Design review: a nanobody against a TetR-family regulator from Streptococcus

The target is a transcriptional regulator of the TetR family from unclassified Streptococcus, and the sequence shown may be only one domain of it: MVERKMSPNSLENLKKSNQEANAITRESLEISLLQLLERKSLSKITISELVHRAGVSRSAFYRNYSSKEEILETIFKRSIQRMLAPLSQYSKKADLYLIWLSLFKAAKKEAYVISLAVDYGMEKLLEQAIFDFLEKRNEAKQKKWELI
The binder is a nanobody, numbered sequentially from its first residue, and it starts as: QVQLVESGGGSVQAGGSLRLSCAASGNTFIVSVRGWFRQGPGKEREGVASIRVRRGSTYYTDSVKGRFTISQDNAKNTIYLQMNSLKPEDTAMYFCAGQRIALTPSLAPEEVTYWGRGTQVTVSS

Folding the sequences together gives this model.
Amino acid sequence: MVERKMSPNSLENLKKSNQEANAITRESLEISLLQLLERKSLSKITISELVHRAGVSRSAFYRNYSSKEEILETIFKRSIQRMLAPLSQYSKKADLYLIWLSLFKAAKKEAYVISLAVDYGMEKLLEQAIFDFLEKRNEAKQKKWELI
Amino acid sequence: QVQLVESGGGSVQAGGSLRLSCAASGNTFIVSVRGWFRQGPGKEREGVASIRVRRGSTYYTDSVKGRFTISQDNAKNTIYLQMNSLKPEDTAMYFCAGQRIALTPSLAPEEVTYWGRGTQVTVSS
């Protein structure tokens, strides 16, 4: 019997290291795509130049993404999360005006990514995310009343 | 940087047509939205029409819908404004504009990154 199994701590550290390497690969690709999009359209950016700029292999690209479009979509989804996450801190008593004001302020911080995403027809992701947030807020208010 | 040069202005009688052009030079790819503003005598500069360059979607202010058409020729880095059925109230200095970042389809003057020098359009009754 081979007794060269890794300890539980060693296996956990290796998994953590692999997750960190993939995260670095994703971040490098995202930064590189945004830099290239300042100079040329998404359709004109090749996978070869993208991975070369990012300092990663084509294999690393395909382990993390199906397409260049998916990278932009992921960047935009993360921007949406940054816009919406602080809104979950508002009390149930906060009025809708304060929520919309906070959303507008957050959108200004993400303005470049939002503008780019709209350029490539991804605005429905934001519209749906805002709709889902408001729907969940309504459901939470309704459930509170039902428990009384 | 981006430089914008308008042309095609002039005088025309009511009901007539004009076509404005705006040639762009420099790093035009960083511009998300291009469009037209106008400023009449004693009035504030107002957005007229815009086009989101990479997508092709257009916006028009209500007073020009159905009469004006914005278009682009990417090979020439030029946008156009076809103005039909012109009215005296269309008399204004027309400015080409570019926005680097645009969250809405309409142009707000304070969000414009690049301005042209303007071309005069005069519509006589």
Every structure here is computed, and every verdict on binding is inferred from how good the predicted interface looks, not from a measurement.

Against the starting sequence, F29P likely wins on binding, so it is carried forward as the new parent sequence. Position 29 is in CDR1, where the phenylalanine lies against R39, K40 and S41 of the target. The proline keeps only R39, but its neighbors do more: the backbone of N27 now hydrogen-bonds to R39, and I30 pairs backbone to backbone with the target's E38 while also resting on R39. A plausible reason is that proline's restricted backbone helps hold the loop in a shape that suits its neighbors.

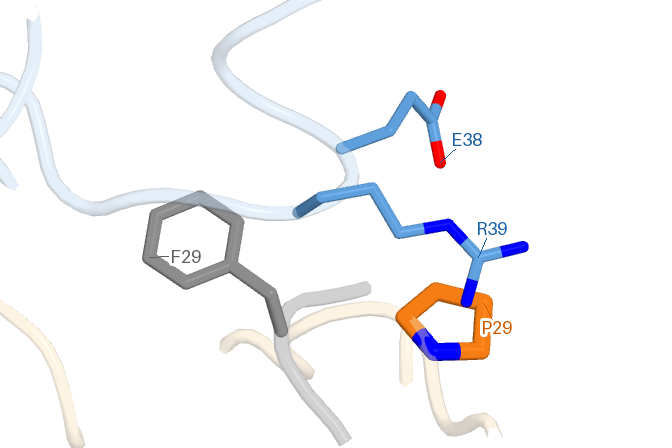
F29P in CDR1, with the old side chain in gray, the new one in orange and the target's E38 and R39 in blue. Dashes in these pictures mark polar contacts in a single prediction; the text counts only contacts that most of the models share.

The thing to know about T28A with S32V is that the pair is predicted to weaken the interaction with the target, and by a large margin; the parent sequence stays. T28 has only a marginal contact with the target's R39. S32, also in CDR1, hydrogen-bonds to S115 and D119 on a target helix. The model finds no reliable placement for the variant, so there are no new contacts to compare. Valine cannot hydrogen-bond through its side chain, which may contribute, but the two substitutions are not separated.

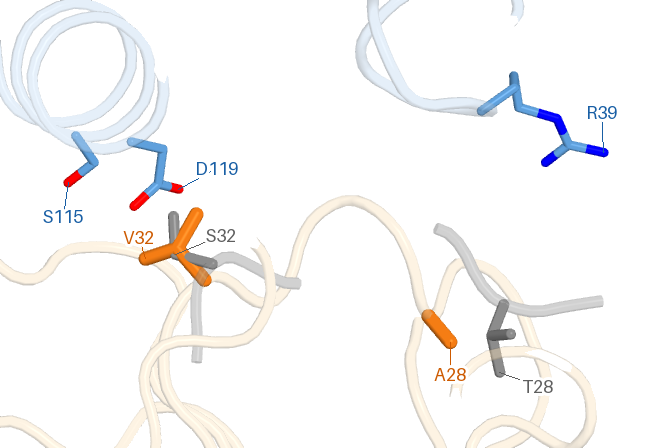
T28A and S32V in CDR1, near R39, S115 and D119 of the target.

When T28I, P29R and I30Y are introduced together into the parent sequence, binding to the target is predicted to decline sharply, and none of the three is kept. Before the change, P29 rests on the target's R39, while I30 pairs with the backbone of E38 and covers R39 and K40. The variant has no dependable pose, so the fate of these contacts is unknown. One likely problem is charge: an arginine at position 29 faces a patch that already holds R39 and K40. The step cannot say how much each substitution matters.

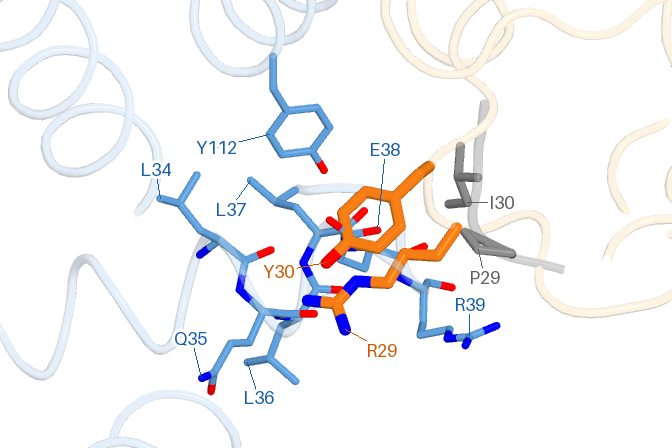
P29R and I30Y, with the variant laid onto the earlier design's pose, beside the stretch L34 to R39 and Y112 of the target.

It seems that the A102H variant binds the target less strongly than the parent sequence, as modelled, so the alanine stays. A102 sits in CDR3, and its backbone hydrogen-bonds to the target's S115. The histidine keeps that bond, since it does not depend on the side chain. Around it, R54 picks up a contact with L116 and R52 loses one with V118. The larger side chain gains no contact of its own, and the likely cost is that it crowds a tight spot.

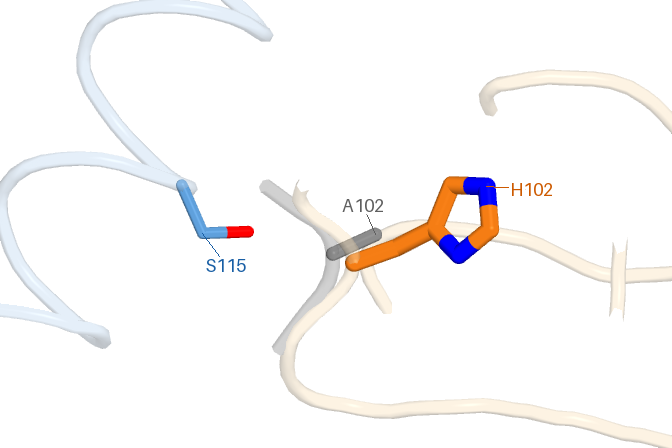
A102H in CDR3, beside S115 of the target.

Against the parent sequence, the combination R55Y, I101L and A102G likely loses on binding, and heavily; it is dropped. In the parent, the side chain of R55 in CDR2 hydrogen-bonds to the backbone of V118 and forms a salt bridge with E123, I101 covers A111 and Y112, and the backbone of A102 bonds to S115. In the variant the nanobody is placed differently: Y55 meets A23 and E27, L101 meets I31, L34 and Q35, and G102 is only just near I31. Tyrosine cannot replace arginine's charge opposite E123, which may help explain the shift, though three substitutions share the result.

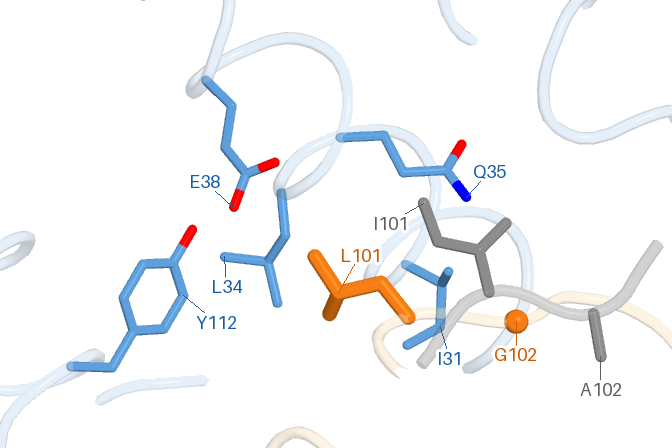
I101L and A102G, with the old binder laid onto the new pose, near I31, L34, Q35, E38 and Y112 of the target.

The thing to know about I101G, A102P and A108R, taken together, is that they are expected to weaken the interaction with the target severely. The parent sequence is unchanged. I101 covers A111 and Y112, the backbone of A102 bonds to S115, and A108 has no steady contact with the target. No trustworthy pose emerges for the variant. Glycine has no side chain to lie against A111 and Y112, a probable part of the loss, but the proline and the arginine could each contribute as well.

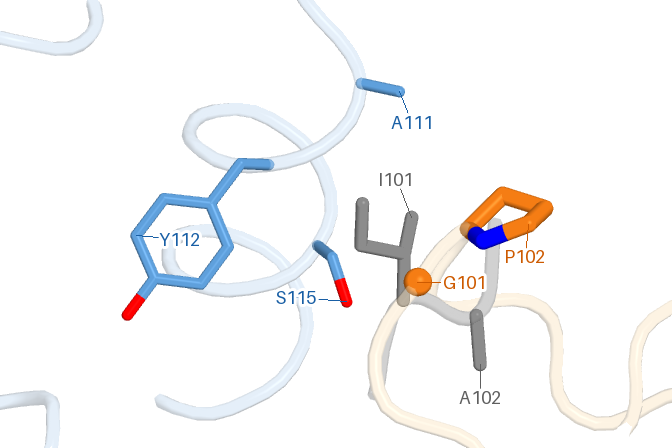
I101G and A102P in CDR3, with the variant laid onto the earlier design's pose, near A111, Y112 and S115 of the target.

When N27Y is introduced into the parent sequence, binding to the target is predicted to decline, and N27 is retained. The asparagine, at the start of CDR1, reaches the target's R39 with hydrogen bonds from both its backbone and its side chain. The tyrosine still hydrogen-bonds to R39 and lies against it, but the backbone bond is gone and P29 loses its own contact with R39. The bulkier ring probably takes space on R39 that the parent shares between two residues.

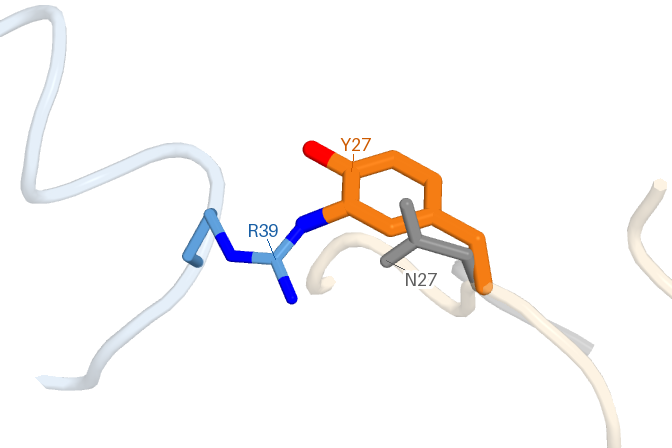
N27Y in CDR1, beside R39 of the target.

It seems that the variant carrying S32E and R100K binds the target far less strongly than the parent sequence, in the model's judgment, and it is set aside. S32 hydrogen-bonds to S115 and D119, while R100 in CDR3 forms a salt bridge with E38 and lies on Y112. The variant gets no reliable placement. Glutamate would bring a negative charge next to the target's D119, and that repulsion is a reasonable suspect. Lysine at least keeps the positive charge of R100, but its share of the loss is not isolated.

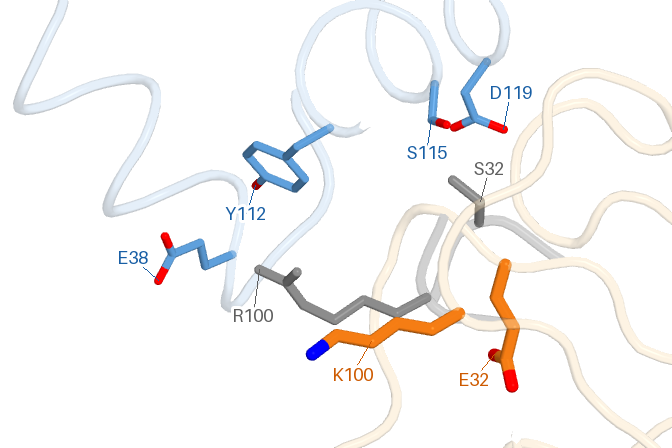
S32E and R100K, near E38, Y112, S115 and D119 of the target.

Against the parent sequence, R54I, I101V and L103I together likely win on binding, and all three are carried forward. The surprise is at position 54 in CDR2. The arginine hydrogen-bonds to Y120 and to the backbone of L37 and forms a salt bridge with D119; the isoleucine gives all that up and simply rests on S41, D119 and Y120. V101 covers A111 and Y112 as before, and I103 keeps A111 and I114 but drops S115. R52 also loses its packing on D119. A count of contacts would not predict this gain. It may be that R52 already answers the charge of D119, leaving a second arginine with little to add.

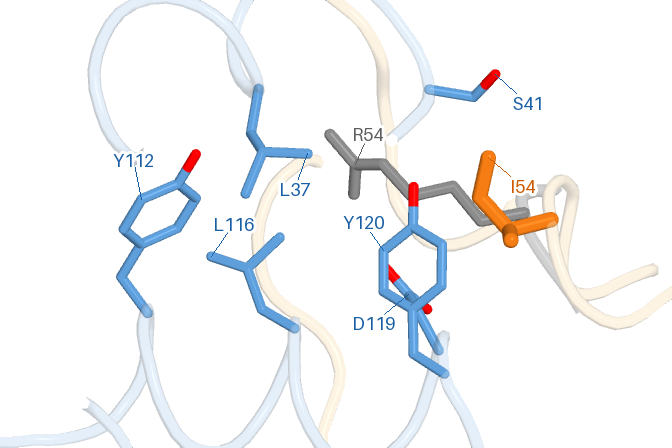
R54I in CDR2, near L37, S41, Y112, L116, D119 and Y120 of the target.

The thing to know about I54W is that it is predicted to weaken the interaction with the target greatly, so I54 stays in the parent sequence. The isoleucine lies on S41, D119 and Y120, where a loop and a helix of the target come near each other. With tryptophan, the model no longer commits to a pose. This is a single substitution, so the loss belongs to it, and the likeliest reason is size: the space that takes isoleucine may not take a wide, rigid double ring.

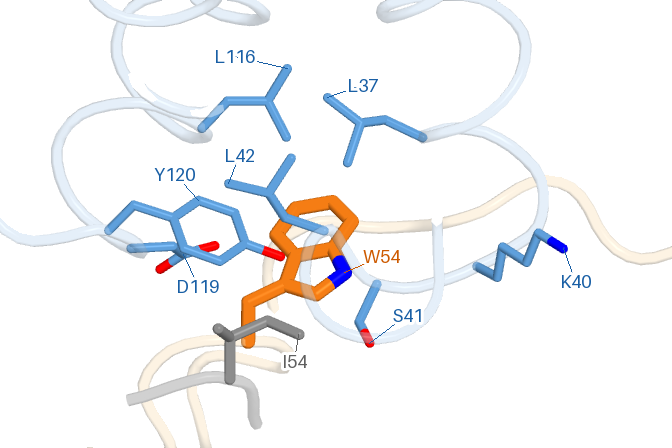
I54W in CDR2, near L37, K40, S41, L42, L116, D119 and Y120 of the target.

When P29Y is introduced into the parent sequence, binding to the target is predicted to decline, and the proline is kept. P29 has by now only a slight contact with E38 and R39, whereas the tyrosine lies firmly against both. More contact comes with a worse prediction, and the contacts do not explain why. Proline's effect on the loop's shape, suggested earlier, would fit.

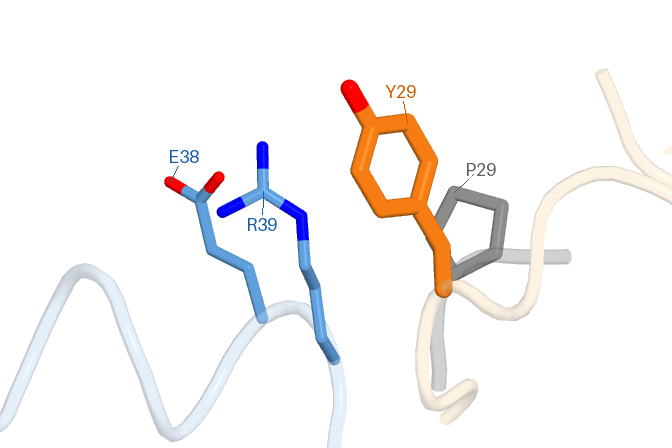
P29Y in CDR1, beside E38 and R39 of the target.

It seems that the variant with V101N and P105V binds the target more strongly than the parent sequence, by prediction, and both substitutions are carried forward. N101 covers A111 and Y112 just as the valine does, and position 105, also in CDR3, has no steady contact before or after. Nearby, the side chain of R52 gains a hydrogen bond to the backbone of S115, while S32 loses its bonds to S115 and D119 and A102 loses its backbone bond to S115. The contacts do not account for the gain, and the step does not show which substitution brings it.

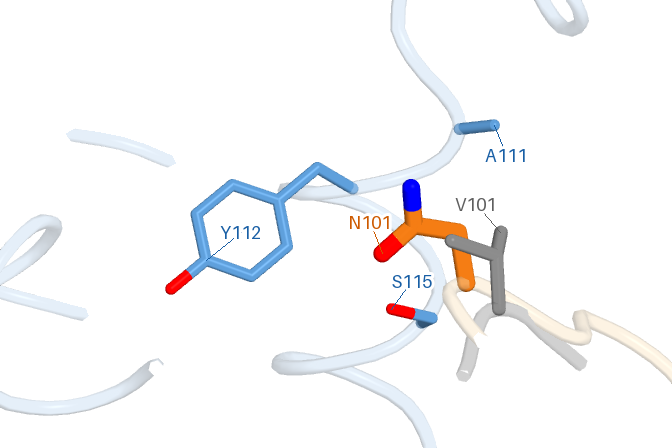
V101N in CDR3, near A111, Y112 and S115 of the target.

Against the parent sequence, I54R, N101V and I103L together likely lose on binding, so none is adopted. All three bring back residues used earlier. R54 regains its salt bridge with D119 and its side-chain bond to the backbone of L37 while still lying on D119 and Y120. V101 keeps A111 and Y112, and L103 adds S115 to I114. The one listed loss is the contact between I30 and E38. The extra polar contacts do not pay off here, consistent with R52 already serving D119, though the blame cannot be divided among the three.

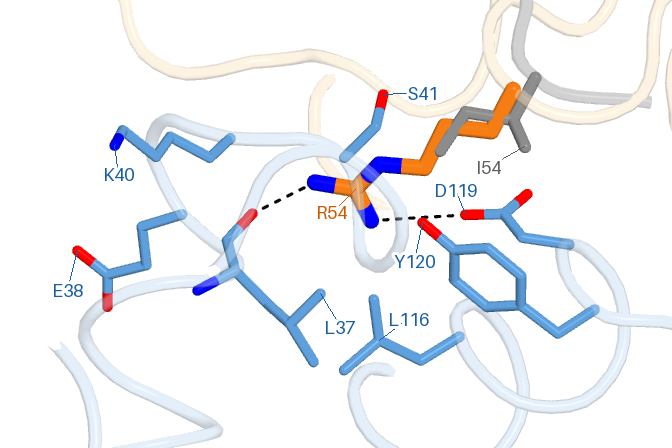
I54R in CDR2, near L37, E38, K40, S41, L116, D119 and Y120 of the target.

The thing to know about I30Y is that it is predicted to weaken the interaction with the target, and the isoleucine remains. I30 pairs backbone to backbone with E38 and its side chain covers E38, R39 and K40. The tyrosine keeps the backbone pairing but touches only K40 with its side chain, and P29 loses R39. The bulkier, more polar ring seems to fit this surface less well than a compact greasy side chain.

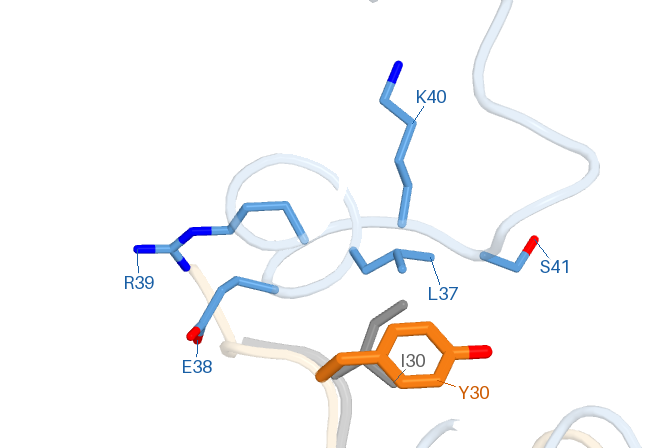
I30Y in CDR1, near L37, E38, R39, K40 and S41 of the target.

When R52Q is introduced into the parent sequence, binding to the target is predicted to fall steeply, and R52 stays. This CDR2 arginine does several jobs: its side chain hydrogen-bonds to the backbone of S115, lies on V118 and forms a salt bridge with D119. Glutamine is polar but uncharged, so it cannot form that salt bridge, which is the probable cause. The model gives no reliable pose for the variant, and since nothing else changes, the loss is due to this substitution.

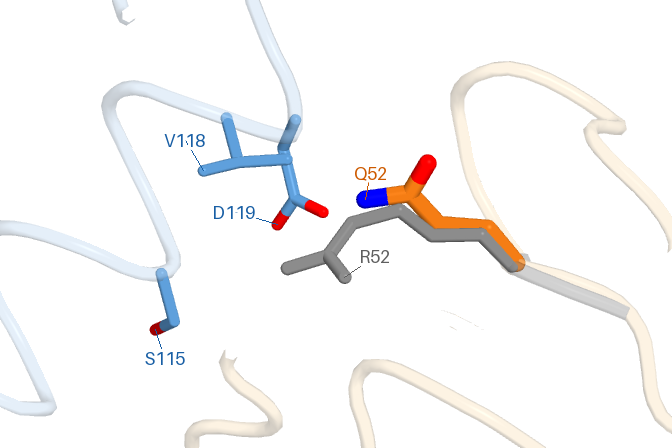
R52Q in CDR2, with the variant laid onto the earlier design's pose, near S115, V118 and D119 of the target.

It seems that the variant with I54R and A102G binds the target far less strongly than the parent sequence, again as a prediction, and it is not kept. R54 once more gains the salt bridge with D119 and the bond to the backbone of L37. Position 102 has only a faint contact with S115, whether alanine or glycine, and I30 loses E38. These contacts do not explain so large a drop. Glycine may make CDR3 too flexible, but the pair is not separated.

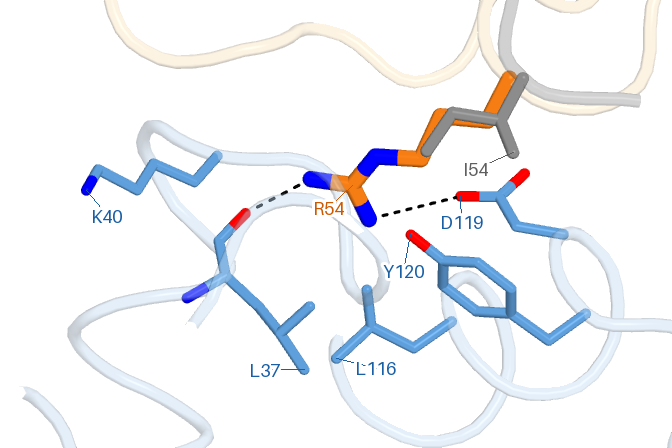
I54R in CDR2, near L37, K40, L116, D119 and Y120 of the target.

The best design overall is therefore the parent sequence that stands after V101N and P105V. It differs from the start by F29P, R54I, I101N, L103I and P105V, and is predicted to bind far more strongly than the start, with a confident interface: QVQLVESGGGSVQAGGSLRLSCAASGNTPIVSVRGWFRQGPGKEREGVASIRVIRGSTYYTDSVKGRFTISQDNAKNTIYLQMNSLKPEDTAMYFCAGQRNAITVSLAPEEVTYWGRGTQVTVSS

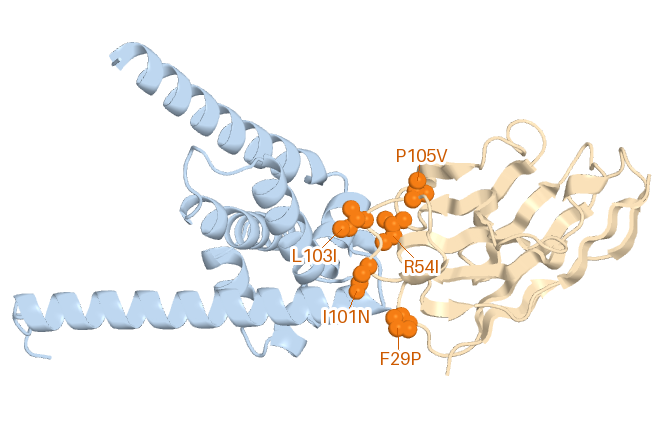
The whole final complex, with the target in pale blue, the binder in pale orange and the side chains that differ from the start as orange spheres.

What the predictions favor for this target is a few well-placed charges among compact side chains. R52 is the clearest anchor: it needs its positive charge for D119, and losing that charge alone is very costly. R55 pairs with E123 and looks worth keeping, though it is only tested alongside other changes. The same doubt applies to R100, opposite E38, and to S32, where valine and glutamate both appear in failing combinations.

In CDR1, the patch around E38, R39 and K40 favors N27, P29 and I30. Tyrosine does worse at each of these positions when tried alone, even where it adds contact, and a positive charge at 29 is a doubtful choice beside R39 and K40. At position 54, isoleucine is the best residue seen: tryptophan fails on its own, and arginine returns only in losing combinations, despite its added polar contacts.

In CDR3, position 101 should cover A111 and Y112 with a modest side chain; asparagine is in the best design, and valine and isoleucine make the same contacts. Position 102 is best left as alanine, since histidine alone is worse and glycine appears only in poor combinations. Isoleucine at 103 rests on I114 and belongs to the best design, but its advantage over leucine is not isolated. The broader lesson is to avoid bulk in tight places and not to assume that more contacts mean a better binder.